# A nanobody against an archaeal RelE/ParE family toxin

The starting design was a 124-residue nanobody that set all three of its CDR loops against a strand and neighboring helices of its target, an archaeal RelE/ParE family toxin from a type II toxin-antitoxin system. All structures and outcomes here were computed, with no measured affinities behind them.

Target sequence: MNYEVHLSSNAYSFLKRLEKGYRTRIIGKLEMLSREPYMKDVKKIAGRKESLFRVRVGPYRILYEVLEEKKVILVIKIDKRSRVYR

Starting nanobody: QVQLVESGGGLVQAGGSLRLSCAASRRAEGLLTMAWFRQAPGKEREFVAKILWLIGKTTYGDSVKGRFTISRDNAEYLVYLQMDSLKPEDTAVYYCAASYALGFGNRPESYKYWGQGTQVTVSS

Backbone model:
Amino acid sequence: MNYEVHLSSNAYSFLKRLEKGYRTRIIGKLEMLSREPYMKDVKKIAGRKESLFRVRVGPYRILYEVLEEKKVILVIKIDKRSRVYR
Amino acid sequence: QVQLVESGGGLVQAGGSLRLSCAASRRAEGLLTMAWFRQAPGKEREFVAKILWLIGKTTYGDSVKGRFTISRDNAEYLVYLQMDSLKPEDTAVYYCAASYALGFGNRPESYKYWGQGTQVTVSS
């Protein structure tokens, strides 16, 4: 049961600019999320609708939304540190 | 929308080789997954190979592992399928497929864009 993983334009551009090591690690994490979007190490973000989550990969944080009806994960933003709250 | 055009199909003897190409036009930037599928007469489309564009990771169907190699040309938005040690059971129409999603599954439903196919016939 795999969720499709889509990237926002911002997330795509960010990944494209990363050195290959971190890009590979982040895509590996997205593959794990496609099977288990609610893994232990993800955090739900309060104050935004019910489906918004965050997970870490090294110094990077991935902000994503789960569209349960369509079985889609939309990666909204990938950022280093505190900018995820915005 | 992206358009996909396959080429390189033909008739080849068993044990031979062919190289298929798939050219992605328009809006090819942003594609995350490209794949090859094949369909023999009377059968469902079978996954052959895929490549994750951003990292170059490849995945193969069990029936072609070790004989087929998927590769890419990033600058030209081309995807290749090198088919070696061909067998009569490889006879099929080969389709290029693409997705703007990270395609972690191997099912045709994961791909929104398809080429029209190229025939590969392997004679005994």

Numbering runs sequentially along each chain, without an antibody scheme. In the binder's CDR1, E29 formed a salt bridge with target K16 and lay against Y12, while binder L32 touched target L7 and Y12. In CDR2, L54 and I55 covered the helical surface around target L15, R23 and I27, and binder K57 paired with target E31. CDR3 followed the strand, with A101 on target H6 and L102 hydrogen-bonded, backbone to backbone, to target V5. Binder F104 rested on a patch spanning strand and helix: target V5, I27, L30, E31 and S34.

Each variant was made from and compared with the working design, the best one up to that point.

## The three loops across the site

The first variant was L32F+L102F+F104G. Binder L32 had touched target L7 and Y12, L102 target V5 and L30, and F104 the strand-helix patch. It ranked worse than the start. F32 exchanged target L7 for I27, F102 kept its backbone bond and added target E31, and G104 left the patch. Losing the ring at 104 may have mattered, though no mutation was isolated.

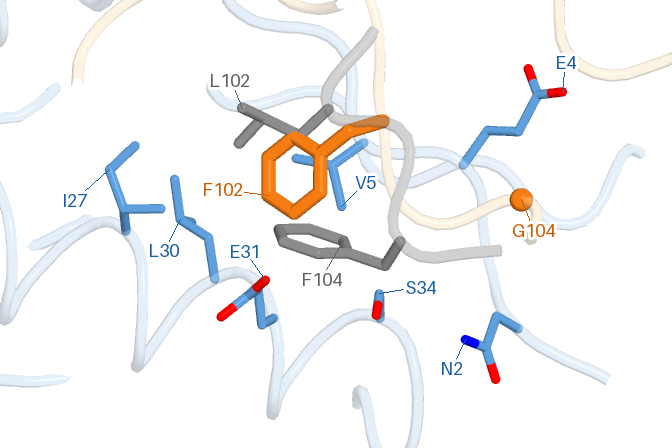
L102F and F104G near target V5, I27, L30 and E31, with old side chains in gray, new ones in orange and target residues in blue. Dashes in these pictures mark polar contacts in a single prediction; the discussion ignores those that don't recur across predictions.

L54W replaced a leucine that lay against target Y12, L15 and I27 and bonded to R23 through its backbone. Predicted binding was far weaker. The tryptophan hydrogen-bonded to target Y12 but lost I27 and the bond to R23, and binder I55 came away from target R23 and T24. The indole was probably too bulky to let CDR2 settle.

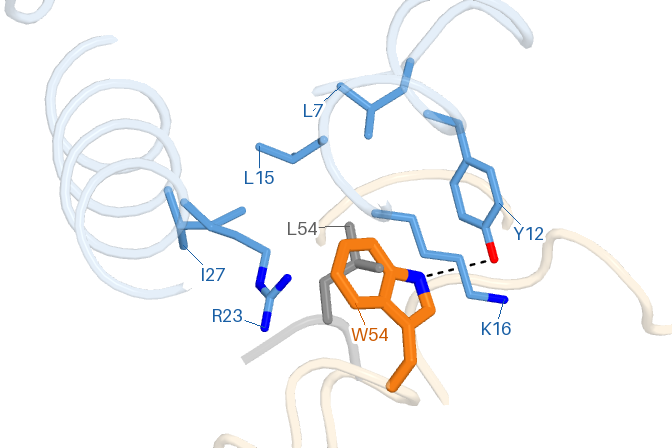
L54W among target Y12, L15, K16, R23 and I27.

E29D+S99D altered the glutamate that met target Y12 and K16, along with a serine that had no lasting contact. The pair ranked lower. D29 kept the salt bridge but lost target Y12, and D99 sat near target E4. Shorter reach, repulsion between the acids, or both could have been responsible.

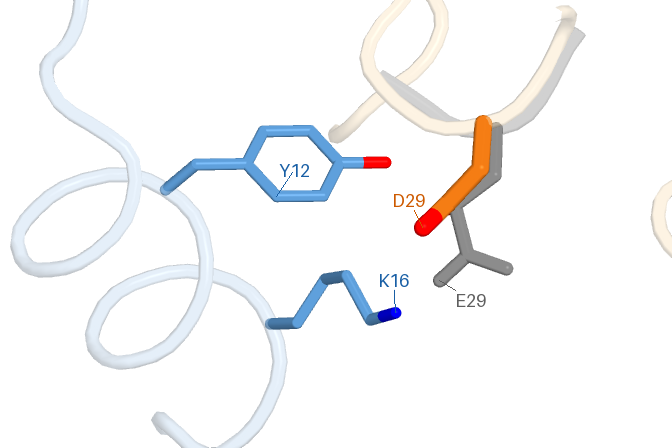
E29D beside target Y12 and K16.

In G30T+L52N+I55Y, the glycine had grazed target Y12, the leucine had grazed I27, and the isoleucine had rested on R23, T24 and I27. This variant ranked far worse. It could not be placed reliably on the target, so no contacts were available to explain the result.

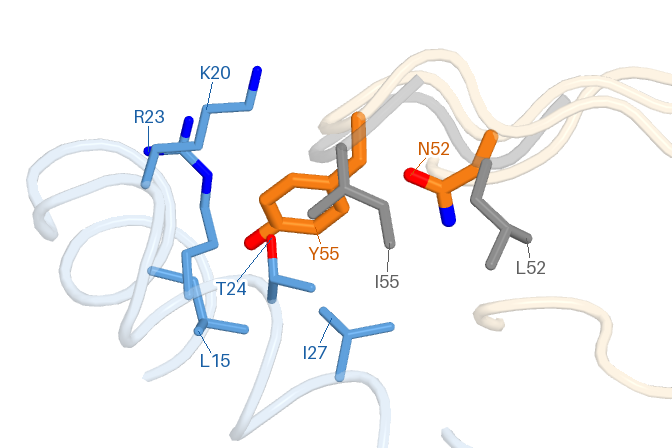
I55Y and L52N with target L15, K20, R23, T24 and I27.

G105N changed a CDR3 glycine that only brushed target N2. It ranked better and became the working design. The asparagine made no persistent contact, leaving the gain unexplained, although replacing glycine may have made the loop less flexible.

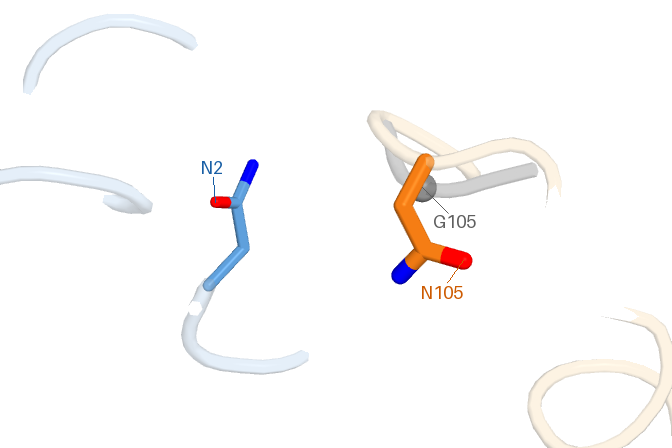
G105N near target N2.

L54Y+I55E+F104L changed the two CDR2 residues on the target's helices and the phenylalanine on the strand-helix patch. The combination was expected to reduce affinity sharply. Y54 hydrogen-bonded to target Y12, but E55 hardly reached target T24 and I27, and L104 moved to target E4. The likely cost was lost nonpolar packing in both loops.

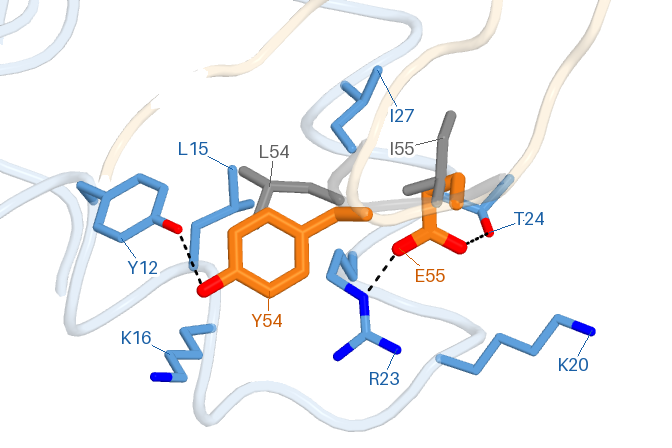
L54Y and I55E facing target Y12, L15, R23, T24 and I27.

## CDR3 and the target strand

G103L+F104T changed a glycine with no stable contact and the phenylalanine covering target V5, I27, L30, E31 and S34. Predicted binding was stronger, and both mutations joined G105N in the working design. L103 now lay on target V5, L30 and E31 and added a backbone hydrogen bond to V5, while T104 only skimmed target E4. The loop had apparently shifted, letting leucine take over much of the ring's job while pairing more closely with the strand.

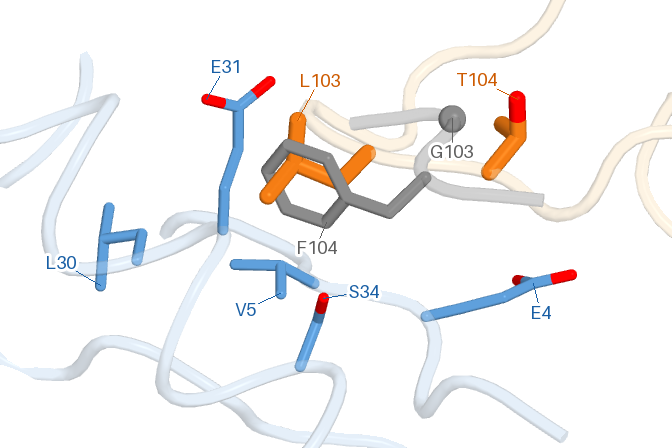
G103L and F104T near target E4, V5, L30 and E31, with the old binder laid onto the new pose.

Next came L102V+L103R+S110R. Both leucines had bonded to the backbone of target V5, the first also touching L7 and I27 and the second L30 and E31; the serine had hydrogen-bonded to target E4. The variant ranked far lower. Both arginines formed salt bridges with target E4, but R103 left the patch and V102 retained only target V5. Exposed charge pairs seemed a poor exchange for nonpolar packing and a backbone bond.

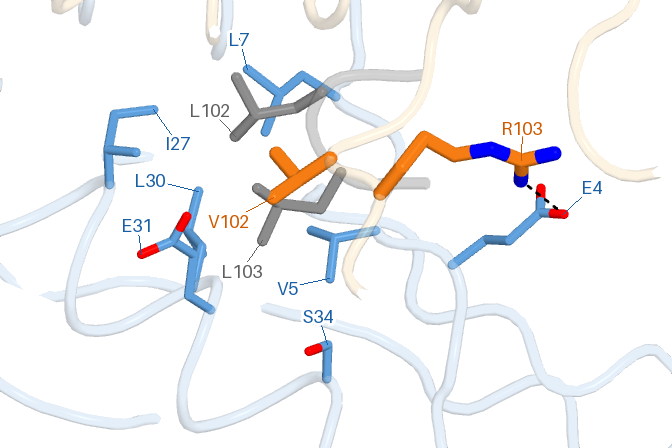
L102V and L103R with target E4, V5, L7, I27 and L30.

## The helical face and its borders

L54I+N105K+R107T changed a leucine on target L15 and I27, an asparagine by then bonded to the backbone of target N2, and an arginine that grazed target M1. The ranking was essentially unchanged, and the mutations were not kept. I54 met target L15, K16 and R23, binder L52 picked up target I27, and K105 lay against target N2. Position 54 appeared to tolerate another aliphatic residue of the same size.

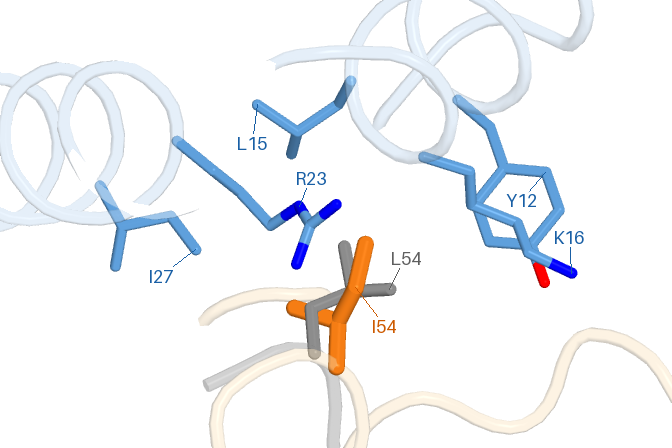
L54I among target Y12, L15, K16, R23 and I27.

L52D+A101I replaced a leucine in marginal contact with target I27 and E31 and the alanine on target H6. It was predicted to weaken binding greatly. D52 had no stable partner, and although I101 reached target E4 as well as H6, binder L102 stopped packing against target V5 and I27. The larger residue may have displaced its neighbor, or the aspartate may have been unfavorable near target E31.

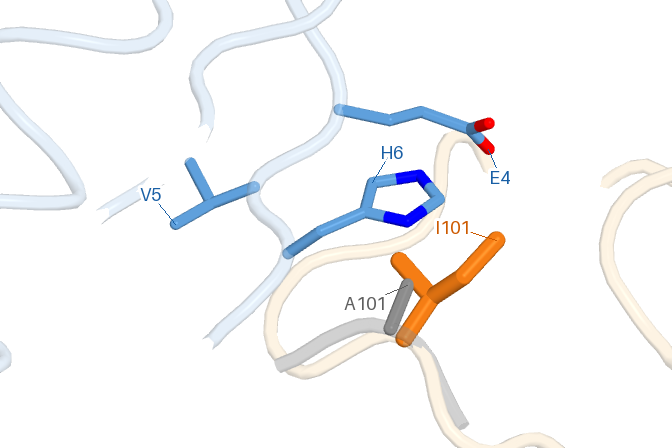
A101I beside target E4, V5 and H6.

In L54D+K57R+K112Q, the leucine had touched target L15 and I27, binder K57 had paired with target E31, and binder K112 had no regular partner. The result ranked worse. R57 preserved the salt bridge and D54 made a new one with target R23, but it gave up the leucine's contacts, and binder I55 lost target R23. Again, a charge pair probably failed to repay lost hydrophobic contact.

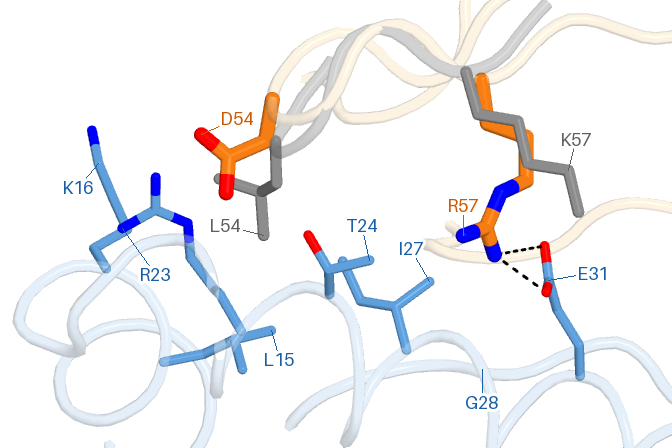
L54D and K57R with target L15, R23, I27 and E31.

L32I swapped the CDR1 leucine on target L7 and Y12 for its isomer. Predicted binding was much weaker. I32 kept target Y12 but lost L7, and binder L54 shifted from target I27 toward Y12. Isoleucine branches closer to the backbone, so shape, beyond hydrophobicity alone, seemed to matter here.

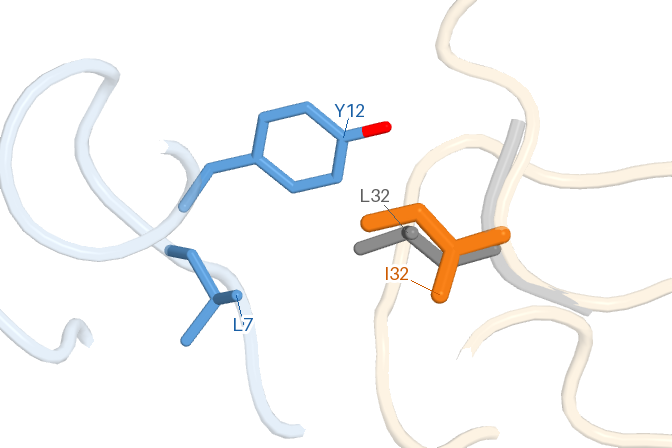
L32I against target L7 and Y12.

L52R+I55W+S110H altered the leucine bordering target I27 and E31, the isoleucine on target R23 and I27, and the serine bonded to target E4. It ranked far worse. Each new residue found partners: R52 paired with target E31, W55 covered target L15, R23 and I27, and H110 bonded to target E4. Yet binder L54 lost target L15 and I27, suggesting that the larger CDR2 side chains had crowded it out.

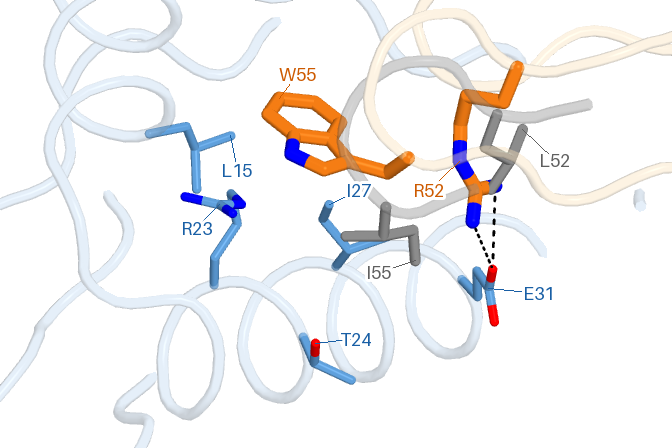
I55W and L52R near target L15, R23, T24, I27 and E31.

## CDR3 and the strand-helix patch

T104R changed the threonine that lightly touched target E4. The mutation was expected to reduce affinity. The arginine hydrogen-bonded to target N2 and reached S34, but also lay against positively charged target R35, and binder L102 lost target L7. Repulsion and a shifted loop plausibly outweighed the new bond.

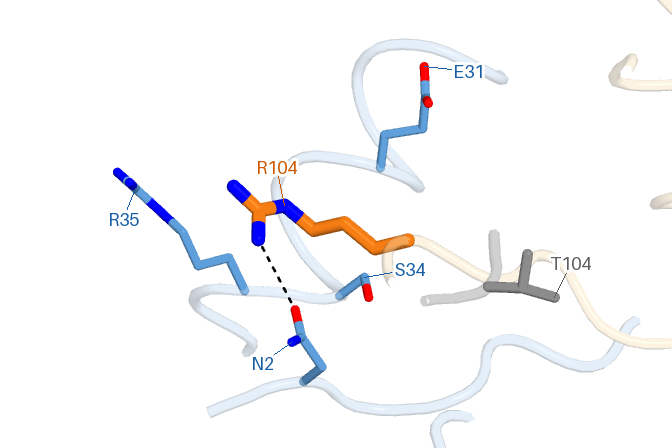
T104R with target N2, E31, S34 and R35, the old binder superimposed on the new pose.

L103P replaced the leucine that bonded to the backbone of target V5 and covered V5, L30 and E31. It ranked lower. The proline held no lasting contact with the target. Lacking both an amide hydrogen and leucine's reach, it was probably ill suited to pairing with the strand or covering the patch.

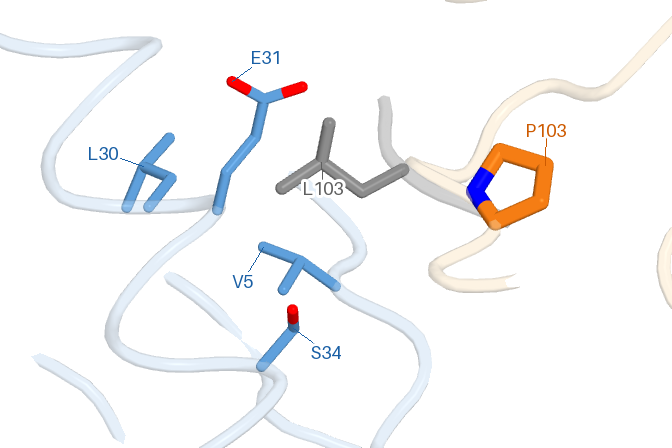
L103P near target V5, L30, E31 and S34.

L103K put lysine in place of that same leucine on target V5, L30 and E31. Predicted binding was weaker. Like the earlier arginine, K103 formed a salt bridge with target E4 and gave up both the patch and the backbone bond. Binder L102 moved onto target L30 and E31 but lost L7, which apparently did not make up the loss.

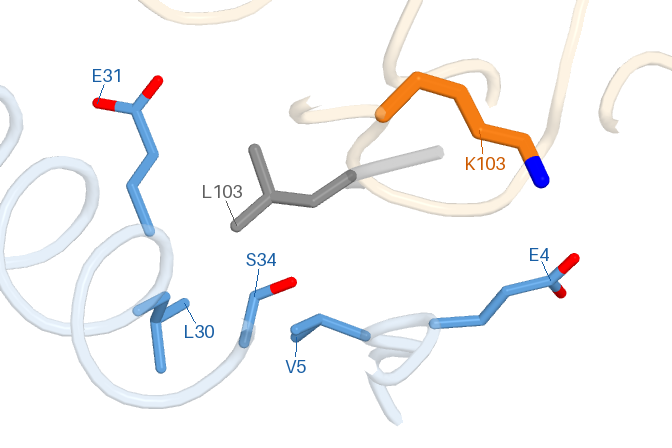
L103K with target E4, V5, L30, E31 and S34.

Y100R+T104F+S110G changed a tyrosine without a stable contact, the threonine grazing target E4, and the serine hydrogen-bonded to that same glutamate. The variant ranked higher and became the working design. F104 returned to target V5, I27, L30, E31 and S34, while binder L103 moved against target E4. R100 found no steady partner, and G110 scarcely touched the target. The ring's broad coverage was a plausible source of the gain, but its effect was not separated from those of the other mutations.

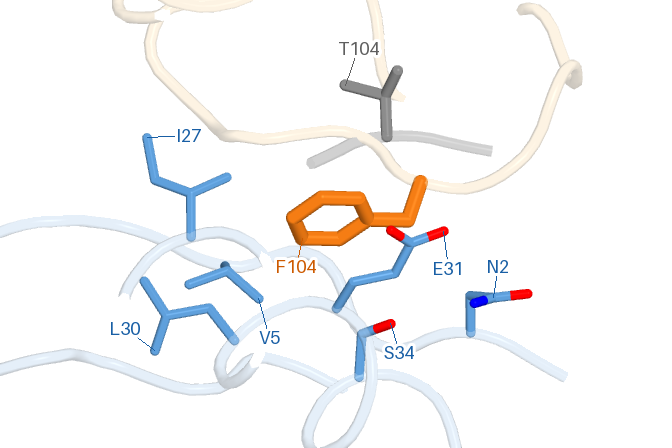
T104F among target V5, I27, L30, E31 and S34, with the old binder overlaid on the new pose.

## The interface as a whole

That variant was the best overall and ranked far better than the start, with a confidently predicted interface. It carried Y100R+G103L+G105N+S110G, position 104 having returned to its original phenylalanine.

Final nanobody: QVQLVESGGGLVQAGGSLRLSCAASRRAEGLLTMAWFRQAPGKEREFVAKILWLIGKTTYGDSVKGRFTISRDNAEYLVYLQMDSLKPEDTAVYYCAASRALLFNNRPEGYKYWGQGTQVTVSS

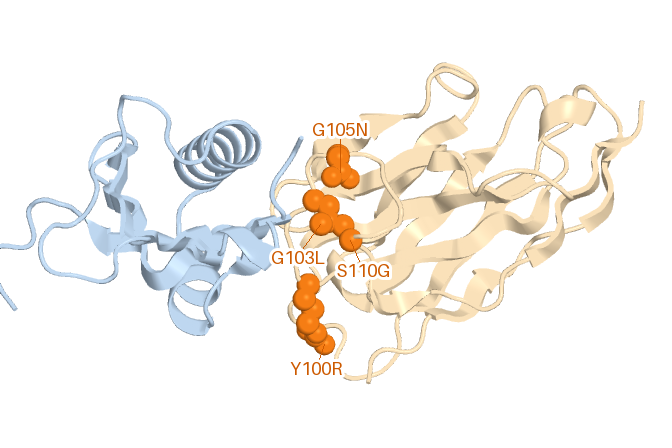
The final complex, with the target in pale blue, the binder in pale orange and side chains that differ from the start as orange spheres.

The predictions favored a CDR3 that paired with the backbone of target V5 through binder L102 and laid a large hydrophobic side chain across target V5, L30 and E31. Binder F104 filled that role in the best design, and L103 did so when 104 was threonine. Asparagine was preferred to glycine at binder position 105. Elsewhere, the favored binder had leucine at 32 against target L7 and Y12, and medium-sized aliphatic residues at 54 and 55 over target L15, R23 and I27. It also retained a small A101 on target H6 and salt bridges from E29 and K57 to target K16 and E31, though these were never tested alone.

The predictions disfavored isoleucine at binder position 32, tryptophan at 54, proline or positive charge at 103, and arginine at 104. Other aromatic or acidic replacements at 54 and 55, and polar or charged ones at 52, appeared only in combinations that ranked lower. Above all, the predictions favored keeping well-fitted nonpolar contacts over trading them for new salt bridges or side-chain hydrogen bonds.